# Mutating a nanobody against a DnaA N-terminal domain-containing protein

The target is a DnaA N-terminal domain-containing protein from an unclassified Methylobacterium.

Target sequence: MHVDESVSGGGGSGGGNGSTEAAAAWGRVKRRLRAELGEDVFASWFARLELDCVVGGTARLTVPTRFLKSWIESHYLDRVLNTFKAEVEEIGRIEVGVRGTTAPVRPTRSRRHASLTLS

Starting nanobody, numbered sequentially: DVQLVESGGGLVQPGGSLRLSCAYSGSISGDYTMDWYRQAPGKERELVAGIMVRADSAADSTNYADSVKGRFTISRDSAKNTVYLQMNSLKPEDTAVYYCNAKVDVDDEVYPYWGQGTQVTVSS

Backbone model:
């Protein structure tokens, strides 16, 4: 059992090893949140929570609306952080952003209305 | 331009009940949340309960601090523009000023509003 774990991706990989591991762990984090909080809570707040990236120990998550962002930040931020840390120890911070159909980020030319309004 | 007025606080014996009201004025046509916070003297403000109301007709969503689950219930009456906190089985440690907090979505911005607070005292 301890003999050999085929480590796909290889040890000692440079650049983004933590982020790659965190991305692979996100499915496990959501499974743990579902188990701990129950299906109703999970379906209500976390099914639409997605991992965007991990940079410098910060996991950036996204939701579709500002009110979901505000709700998660006020009510569940510590729970999400602690669950993520249990899977990926290097995660020390969670940030929640809002997804939109905003224009792709170009070098600062056409970001008008990019962050505006679902309503 | 939402104004919040809390009411329903007062003195009560341990084991008693109170119902707090948070009436809001102004027009809210989008998504909003209403949370109750409390702050005891010398302590940090803490979340007690919250309700998210979505304009797209999704069911309301509620959450409670562990210390009040099973004893407190948040609800709303949209016809009266009021959110309630029913507090049952009150304990001395529930003594605090209770604040209503609204967060309202207006054109992709979230605007917070706070009431003045209402005192709840649970004393033996």
């Amino acid at each position: 059992m301890h003999v050999d774990e085929s480590v796909s991706g290889g040890g000692g990989s440079g650049g983004g090893n933590g982020s790659t591991e965190a991305a692979a762990a996100w499915g496990r984090v959501k499974r743990r949140l579902r188990a701990e909080l129950g299906e109703d809570v999970f379906a209500s707040w976390f099914a639409r929570l997605e991992l965007d990236c991990v940079v410098g120990g910060t996991a950036r998550l996204t939701v579709p609306t500002r009110f979901l962002k505000s709700w998660i930040e006020s009510h569940y931020l510590d729970r999400v952080l602690n669950t993520f840390k249990a899977e990926v120890e290097e995660i020390g911070r969670i940030e929640v952003g809002v997804r939109g159909t905003t224009a792709p980020v170009r070098p600062t030319r056409s970001r008008r209305h990019a962050s505006l309004t679902l309503s | 331009d939402v104004q919040l007025v809390e009411s329903g606080g007062g003195l009560v014996q341990p084991g008693g009940s109170l119902r707090l009201s948070c009436a809001y004025s102004g027009s809210i046509s989008g998504d909003y949340t209403m949370d109750w916070y409390r702050q005891a003297p010398g302590k940090e403000r803490e979340l007690v309960a919250g309700i998210m109301v979505r304009a797209d007709s999704a069911a309301d969503s509620t959450n409670y601090a562990d210390s009040v689950k099973g004893r407190f219930t948040i609800s709303r009456d949209s016809a009266k523009n009021t959110v309630y906190l029913q507090m049952n089985s009150l304990k001395p440690e529930d003594t605090a000023v209770y604040y209503c907090n609204a967060k309202v979505d207006v054109d992709d911005e979230v605007y917070p509003y706070w009431g003045q607070g209402t005192q709840v005292t649970v004393s033996s």

All structures and binding outcomes here are computed predictions, not measurements.

## Round 1

Problem: The binder's Asp35, in CDR1, hydrogen-bonds to target His75. What does Asp35Glu do?

Solution: The variant ranks worse than its parent, the starting design. It cannot be placed confidently on the target. Since the charge is unchanged, the extra length may be responsible.

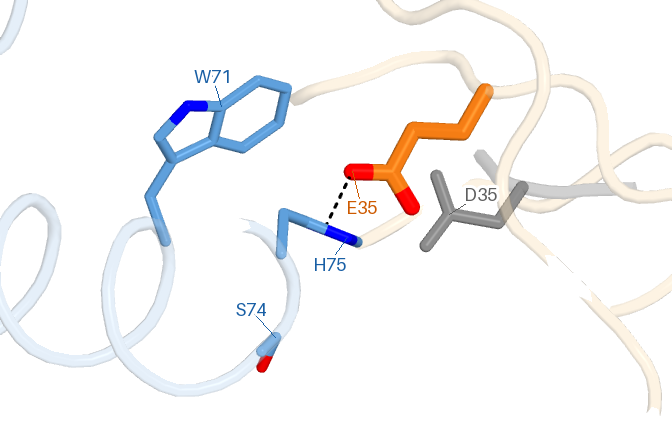
Asp35Glu near target Trp71, Ser74 and His75, with the old side chain gray, the new one orange and target residues blue. In every panel, a dashed line is a polar contact in that particular model; the text counts only contacts that most of the models share.

## Round 2

Problem: Met52 in CDR2 rests against target Phe67 and Trp71. How does Met52Gln fare?

Solution: By the model, binding becomes less likely. No reliable pose emerges, but a polar amide probably suits these aromatic rings less than methionine does.

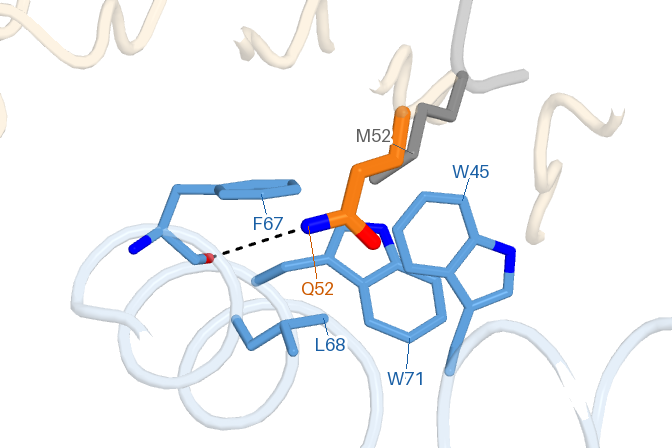
Met52Gln with target Trp45, Phe67, Leu68 and Trp71.

## Round 3

Problem: Binder Asp31 (CDR1) contacts target Phe67, Asp35 bonds to target His75, and Glu109 (CDR3) grazes target Arg66. What follows from Asp31Phe, Asp35Asn and Glu109Asp together?

Solution: The combination ranks worse. Its placement is uncertain, and no single mutation can be blamed.

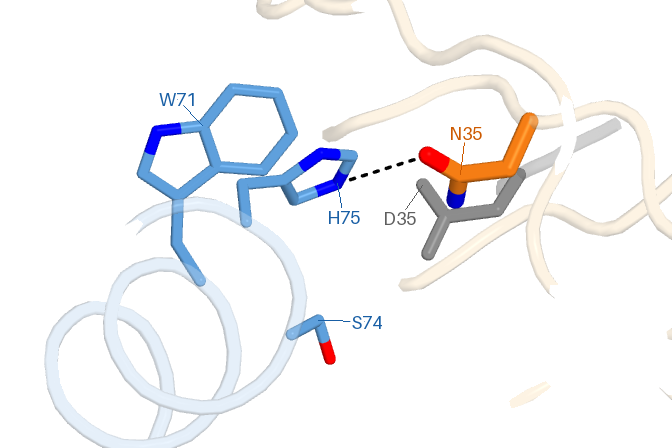
Asp35Asn with target Trp71, Ser74 and His75.

## Round 4

Problem: Gly50 in CDR2 just brushes target Trp71 and His75. How does Gly50Ile compare with the parent?

Solution: The model finds it less likely to bind. There is no dependable pose to inspect; possibly a branched side chain cannot fit beside those rings.

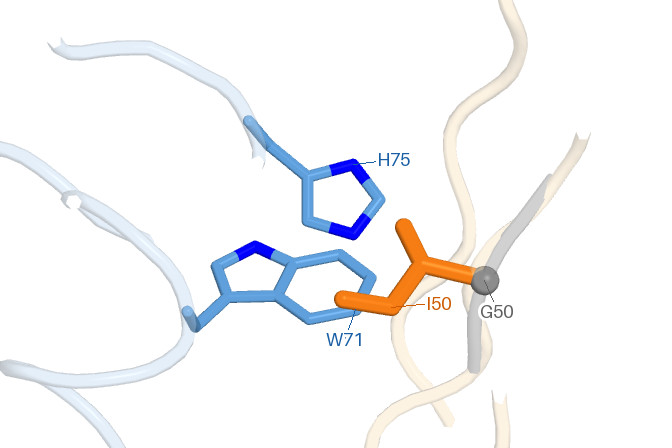
Gly50Ile overlaid on the parent's pose, with target Trp71 and His75.

## Round 5

Problem: Binder Asp31 and, faintly, Tyr32 meet target Phe67, while Gly50 borders target Trp71 and His75. What do Asp31Tyr, Tyr32Thr and Gly50Trp do?

Solution: Together they rank worse, with no convincing pose. Crowding at position 50 is plausible, though not isolated here.

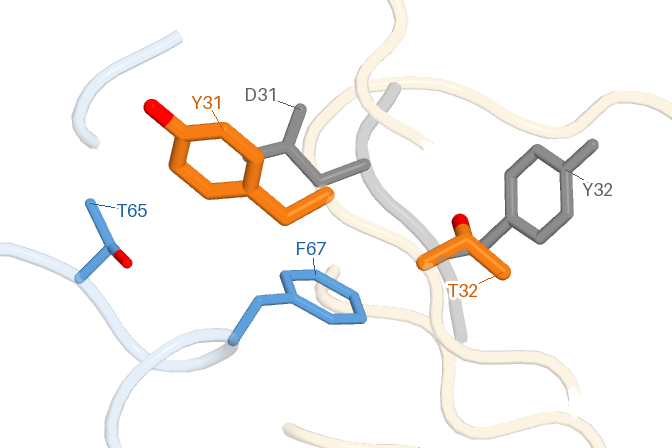
Asp31Tyr and Tyr32Thr overlaid on the parent's pose, with target Thr65 and Phe67.

## Round 6

Problem: Tyr32Val, Gly50Tyr and Glu109Trp replace binder residues that skim the target at Phe67, the Trp71–His75 pair and Arg66, respectively. What happens?

Solution: Binding is far less likely, by the model. The complex is unresolved, so either new ring, or the loss of Tyr32, could contribute.

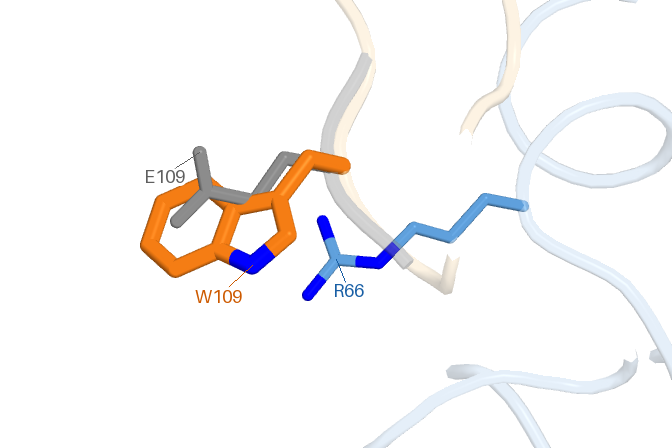
Glu109Trp overlaid on the parent's pose, with target Arg66.

## Round 7

Problem: Ser57 in CDR2 has no consistent target contact. Does Ser57Tyr matter?

Solution: The ranking is about the same, so the parent stays. The pose shifts, adding a hydrogen bond from binder Ser61 to target Trp45 and packing of binder Val110 against target Phe67. Tyrosine itself finds no steady partner, which may explain the tie.

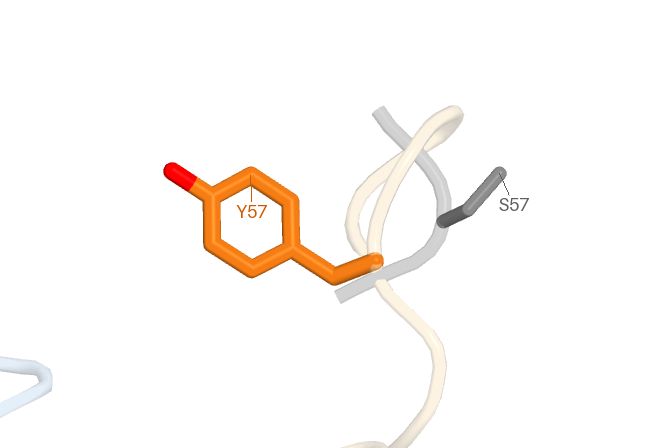
Ser57Tyr with the parent overlaid on the new pose and no target residue close enough to draw.

## Round 8

Problem: Binder Gly50 borders target Trp71 and His75, Arg54 (CDR2) lies near target Arg48, and Lys103 (CDR3) grazes target Phe67, Ser70 and Ser74. How do Gly50Gln, Arg54Trp and Lys103Arg fare?

Solution: This trio ranks far worse and lacks a trustworthy pose. Filling position 50 is again a suspect, but the effects cannot be separated.

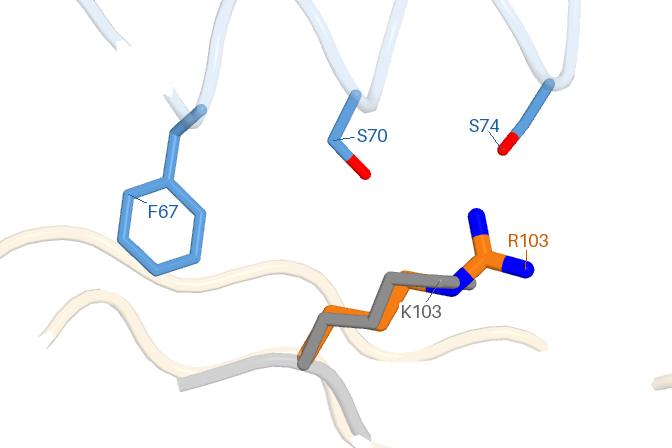
Lys103Arg overlaid on the parent's pose, with target Phe67, Ser70 and Ser74.

## Round 9

Problem: Binder Arg54 sits close to target Arg48, also positive. What does Arg54Leu do alone?

Solution: The variant is far more likely to bind, by the model, and becomes the parent. In a shifted pose, Leu54 packs against target Phe67. Binder Asp35 adds packing against target His75, and framework Ser61 trades packing against target Trp45 for hydrogen bonds to it and target Ser44. The gain probably comes from replacing charge repulsion with a nonpolar contact.

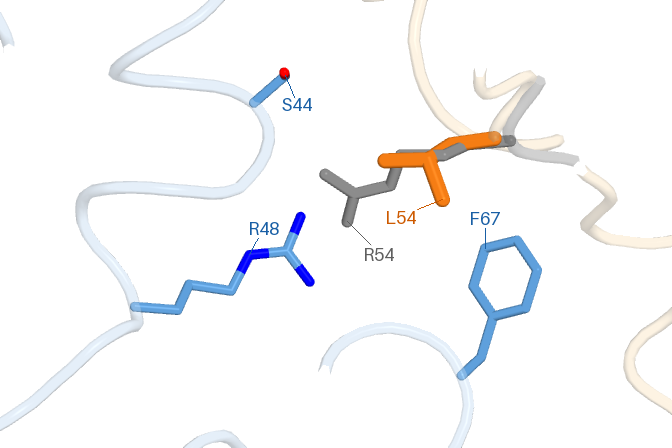
Arg54Leu with target Ser44, Arg48 and Phe67, the old binder overlaid on the new pose.

## Round 10

Problem: Binder Thr33 (CDR1) rests on target Phe67 and Trp71, Ser57 now brushes target Ser44, and Lys103 skims target Phe67, Ser70 and Ser74. What about Thr33Ala, Ser57Ile and Lys103Leu?

Solution: They rank far worse. Ala33 keeps both aromatic contacts, Ile57 packs against target Ser44, and Leu103 grazes target Phe67 and Ser74. Binder Asp35 and Asp105 lose packing against target His75 and Phe67, respectively, and Ser61 loses its bond to target Ser44. These losses may explain the drop, without implicating any one mutation.

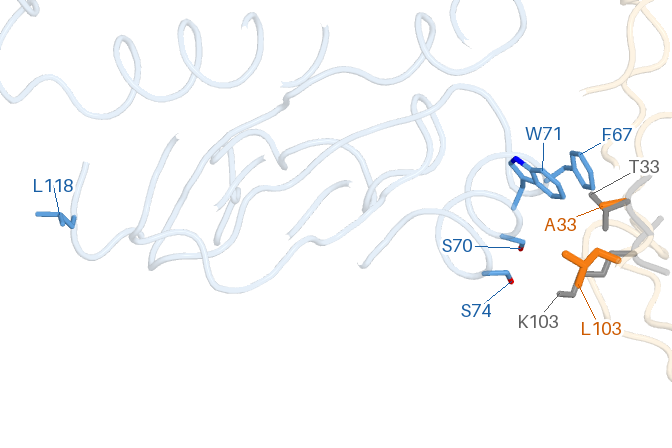
Thr33Ala and Lys103Leu with target Phe67, Ser70, Trp71 and Ser74.

## Round 11

Problem: Binder Thr33 contacts target Phe67 and Trp71, Met34 has no steady target partner, and Ser57 brushes target Ser44. What follows from Thr33Ser, Met34Phe and Ser57Tyr?

Solution: The variant ranks better, and all three mutations carry forward. The pose shifts: Ser33 retains both contacts, Phe34 has no steady one, and Tyr57 lies against target Ala43 and Ser44. Binder Asp56 gains a salt bridge to target Arg48, while binder Val110 loses packing against target Ser70. The bridge may help, but credit belongs to the set.

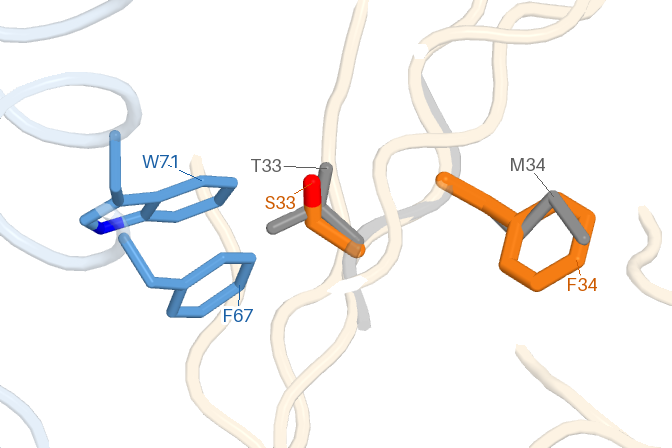
Thr33Ser and Met34Phe with target Phe67 and Trp71, the old binder overlaid on the new pose.

## Round 12

Problem: Binder Glu109 scarcely reaches target Arg66. How does Glu109Tyr compare?

Solution: It roughly ties with the parent and is not kept. As the pose shifts, Tyr109 meets target Arg106 and Pro107, and binder Tyr111 also meets that proline. These contacts outside the main site apparently add little.

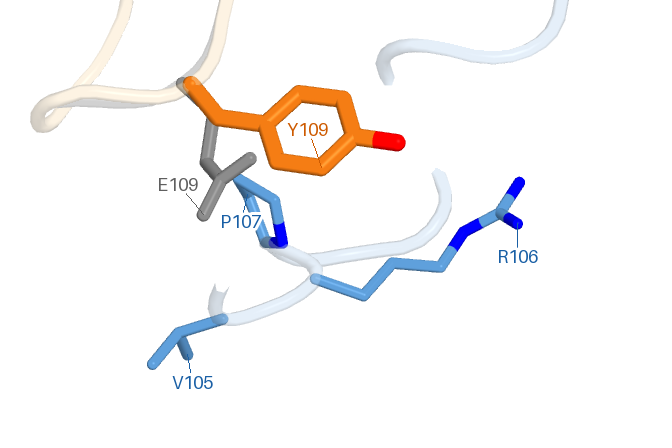
Glu109Tyr with target Val105, Arg106 and Pro107, the parent overlaid on the new pose.

## Round 13

Problem: Binder Tyr57 lies against target Ala43 and Ser44. What does the reversal Tyr57Ser do?

Solution: By the model, binding is about as likely, and the parent retains tyrosine. Serine only brushes target Ser44, suggesting that the ring is dispensable and that round 11 owes more to Thr33Ser, Met34Phe or both.

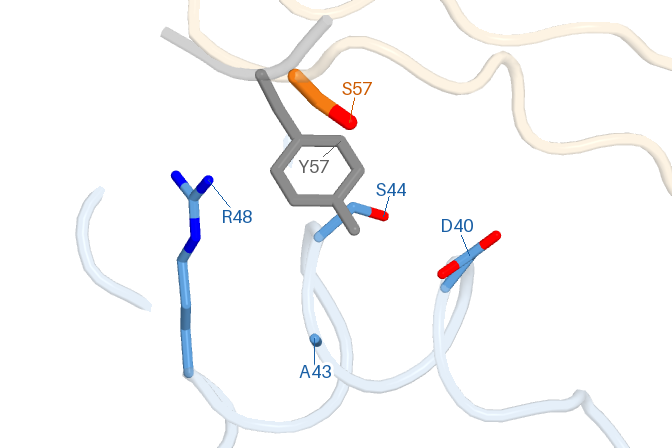
Tyr57Ser with target Asp40, Ala43, Ser44 and Arg48.

## Round 14

Problem: Binder Asp31 contacts target Phe67, Gly50 borders target Trp71 and His75, and Asp56 (CDR2) pairs with target Arg48. How do Asp31Thr, Gly50Lys and Asp56Glu fare?

Solution: The result ranks far worse, with no reliable placement. Crowding by lysine or a disturbed salt bridge is possible, but neither is established.

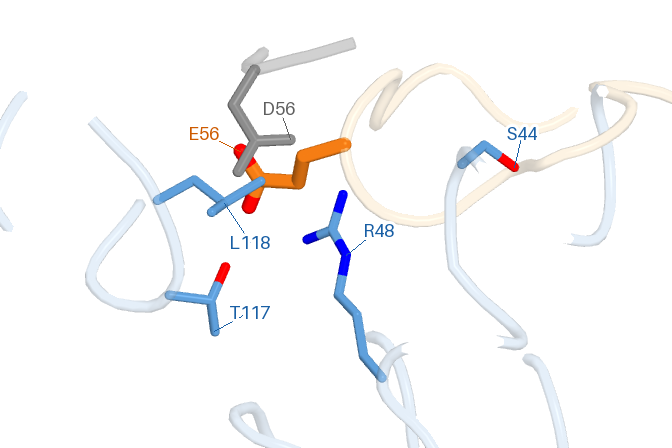
Asp56Glu overlaid on the parent's pose, with target Ser44, Arg48, Thr117 and Leu118.

## Round 15

Problem: Binder Asp35 both hydrogen-bonds to and packs against target His75. What does Asp35Asn do alone?

Solution: The model rates binding less likely. Asn35 keeps the bond but loses the packing, and binder Ser33 no longer packs against target Phe67. Taken with round 1, this suggests that both aspartate's charge and its length matter.

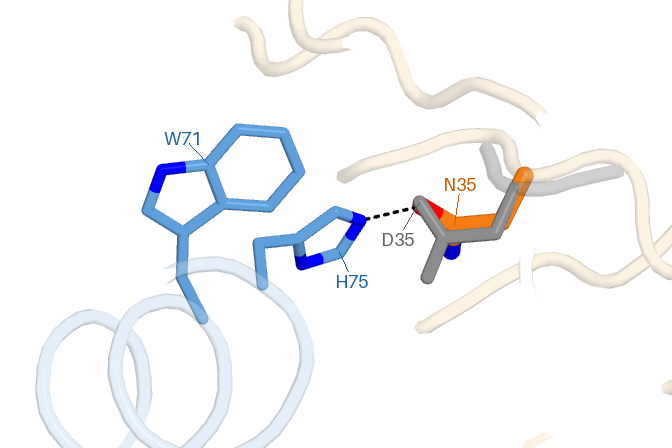
Asp35Asn with target Trp71 and His75.

## Round 16

Problem: Binder Asp31 sits against target Phe67. What does Asp31Tyr do alone?

Solution: It ranks far worse than the parent. Tyr31 still contacts Phe67, but the pose shifts. Binder Tyr57 gains hydrogen bonds to the target's Arg48 and Ser44 backbone while losing packing against target Ala43, and binder Asp56 loses its salt bridge. The larger residue may push the binder into a less favorable position.

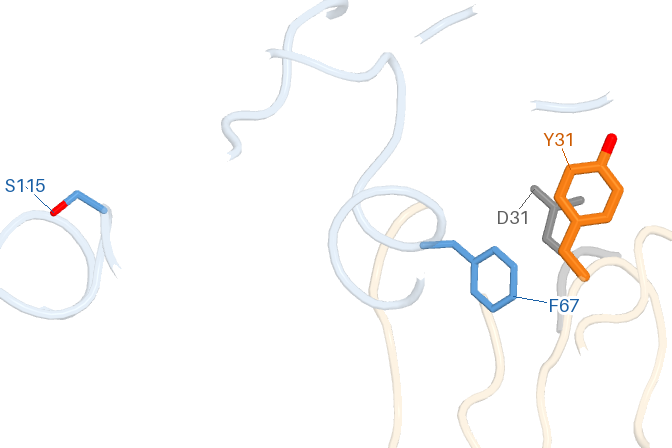
Asp31Tyr with target Phe67 and Ser115.

## What this target wants

The best design comes from round 11 and carries Thr33Ser, Met34Phe, Arg54Leu and Ser57Tyr. It ranks far better than the start, with a confidently predicted interface.

Final sequence: DVQLVESGGGLVQPGGSLRLSCAYSGSISGDYSFDWYRQAPGKERELVAGIMVLADYAADSTNYADSVKGRFTISRDSAKNTVYLQMNSLKPEDTAVYYCNAKVDVDDEVYPYWGQGTQVTVSS

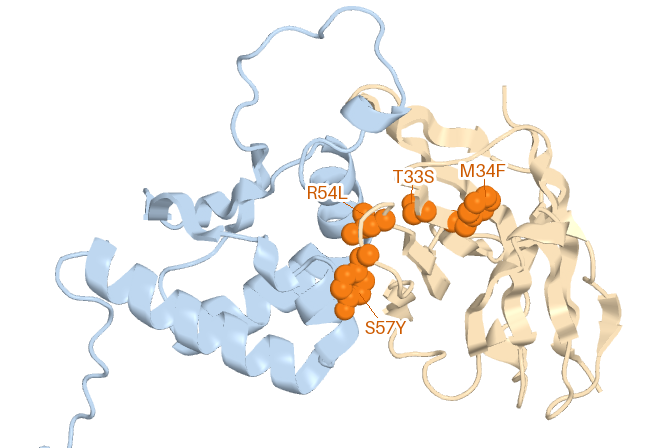
The final complex, with the target pale blue, the binder pale orange and side chains that differ from the start as orange spheres.

The predictions favor covering the target's helical Phe67–Trp71 patch with nonpolar Met52 and a small residue such as Ser33. Binder Leu54 joins them at Phe67, as do Asp31, Asp105 and Val110. Target His75 is held by the binder's short, acidic Asp35 and by framework Leu47 and Asn63. Around these, binder Asp56 pairs with target Arg48, while binder Ser61 and Lys103 hydrogen-bond to target Trp45 and Ser74, respectively.

In the binder, the predictions argue against arginine at 54, glutamine at 52, tyrosine at 31 and even conservative replacements of Asp35. They also favor keeping Gly50: every variant replacing it ranks worse, although only isoleucine is tested alone. Positions 57 and 109 tolerate tyrosine, with no clear predicted benefit.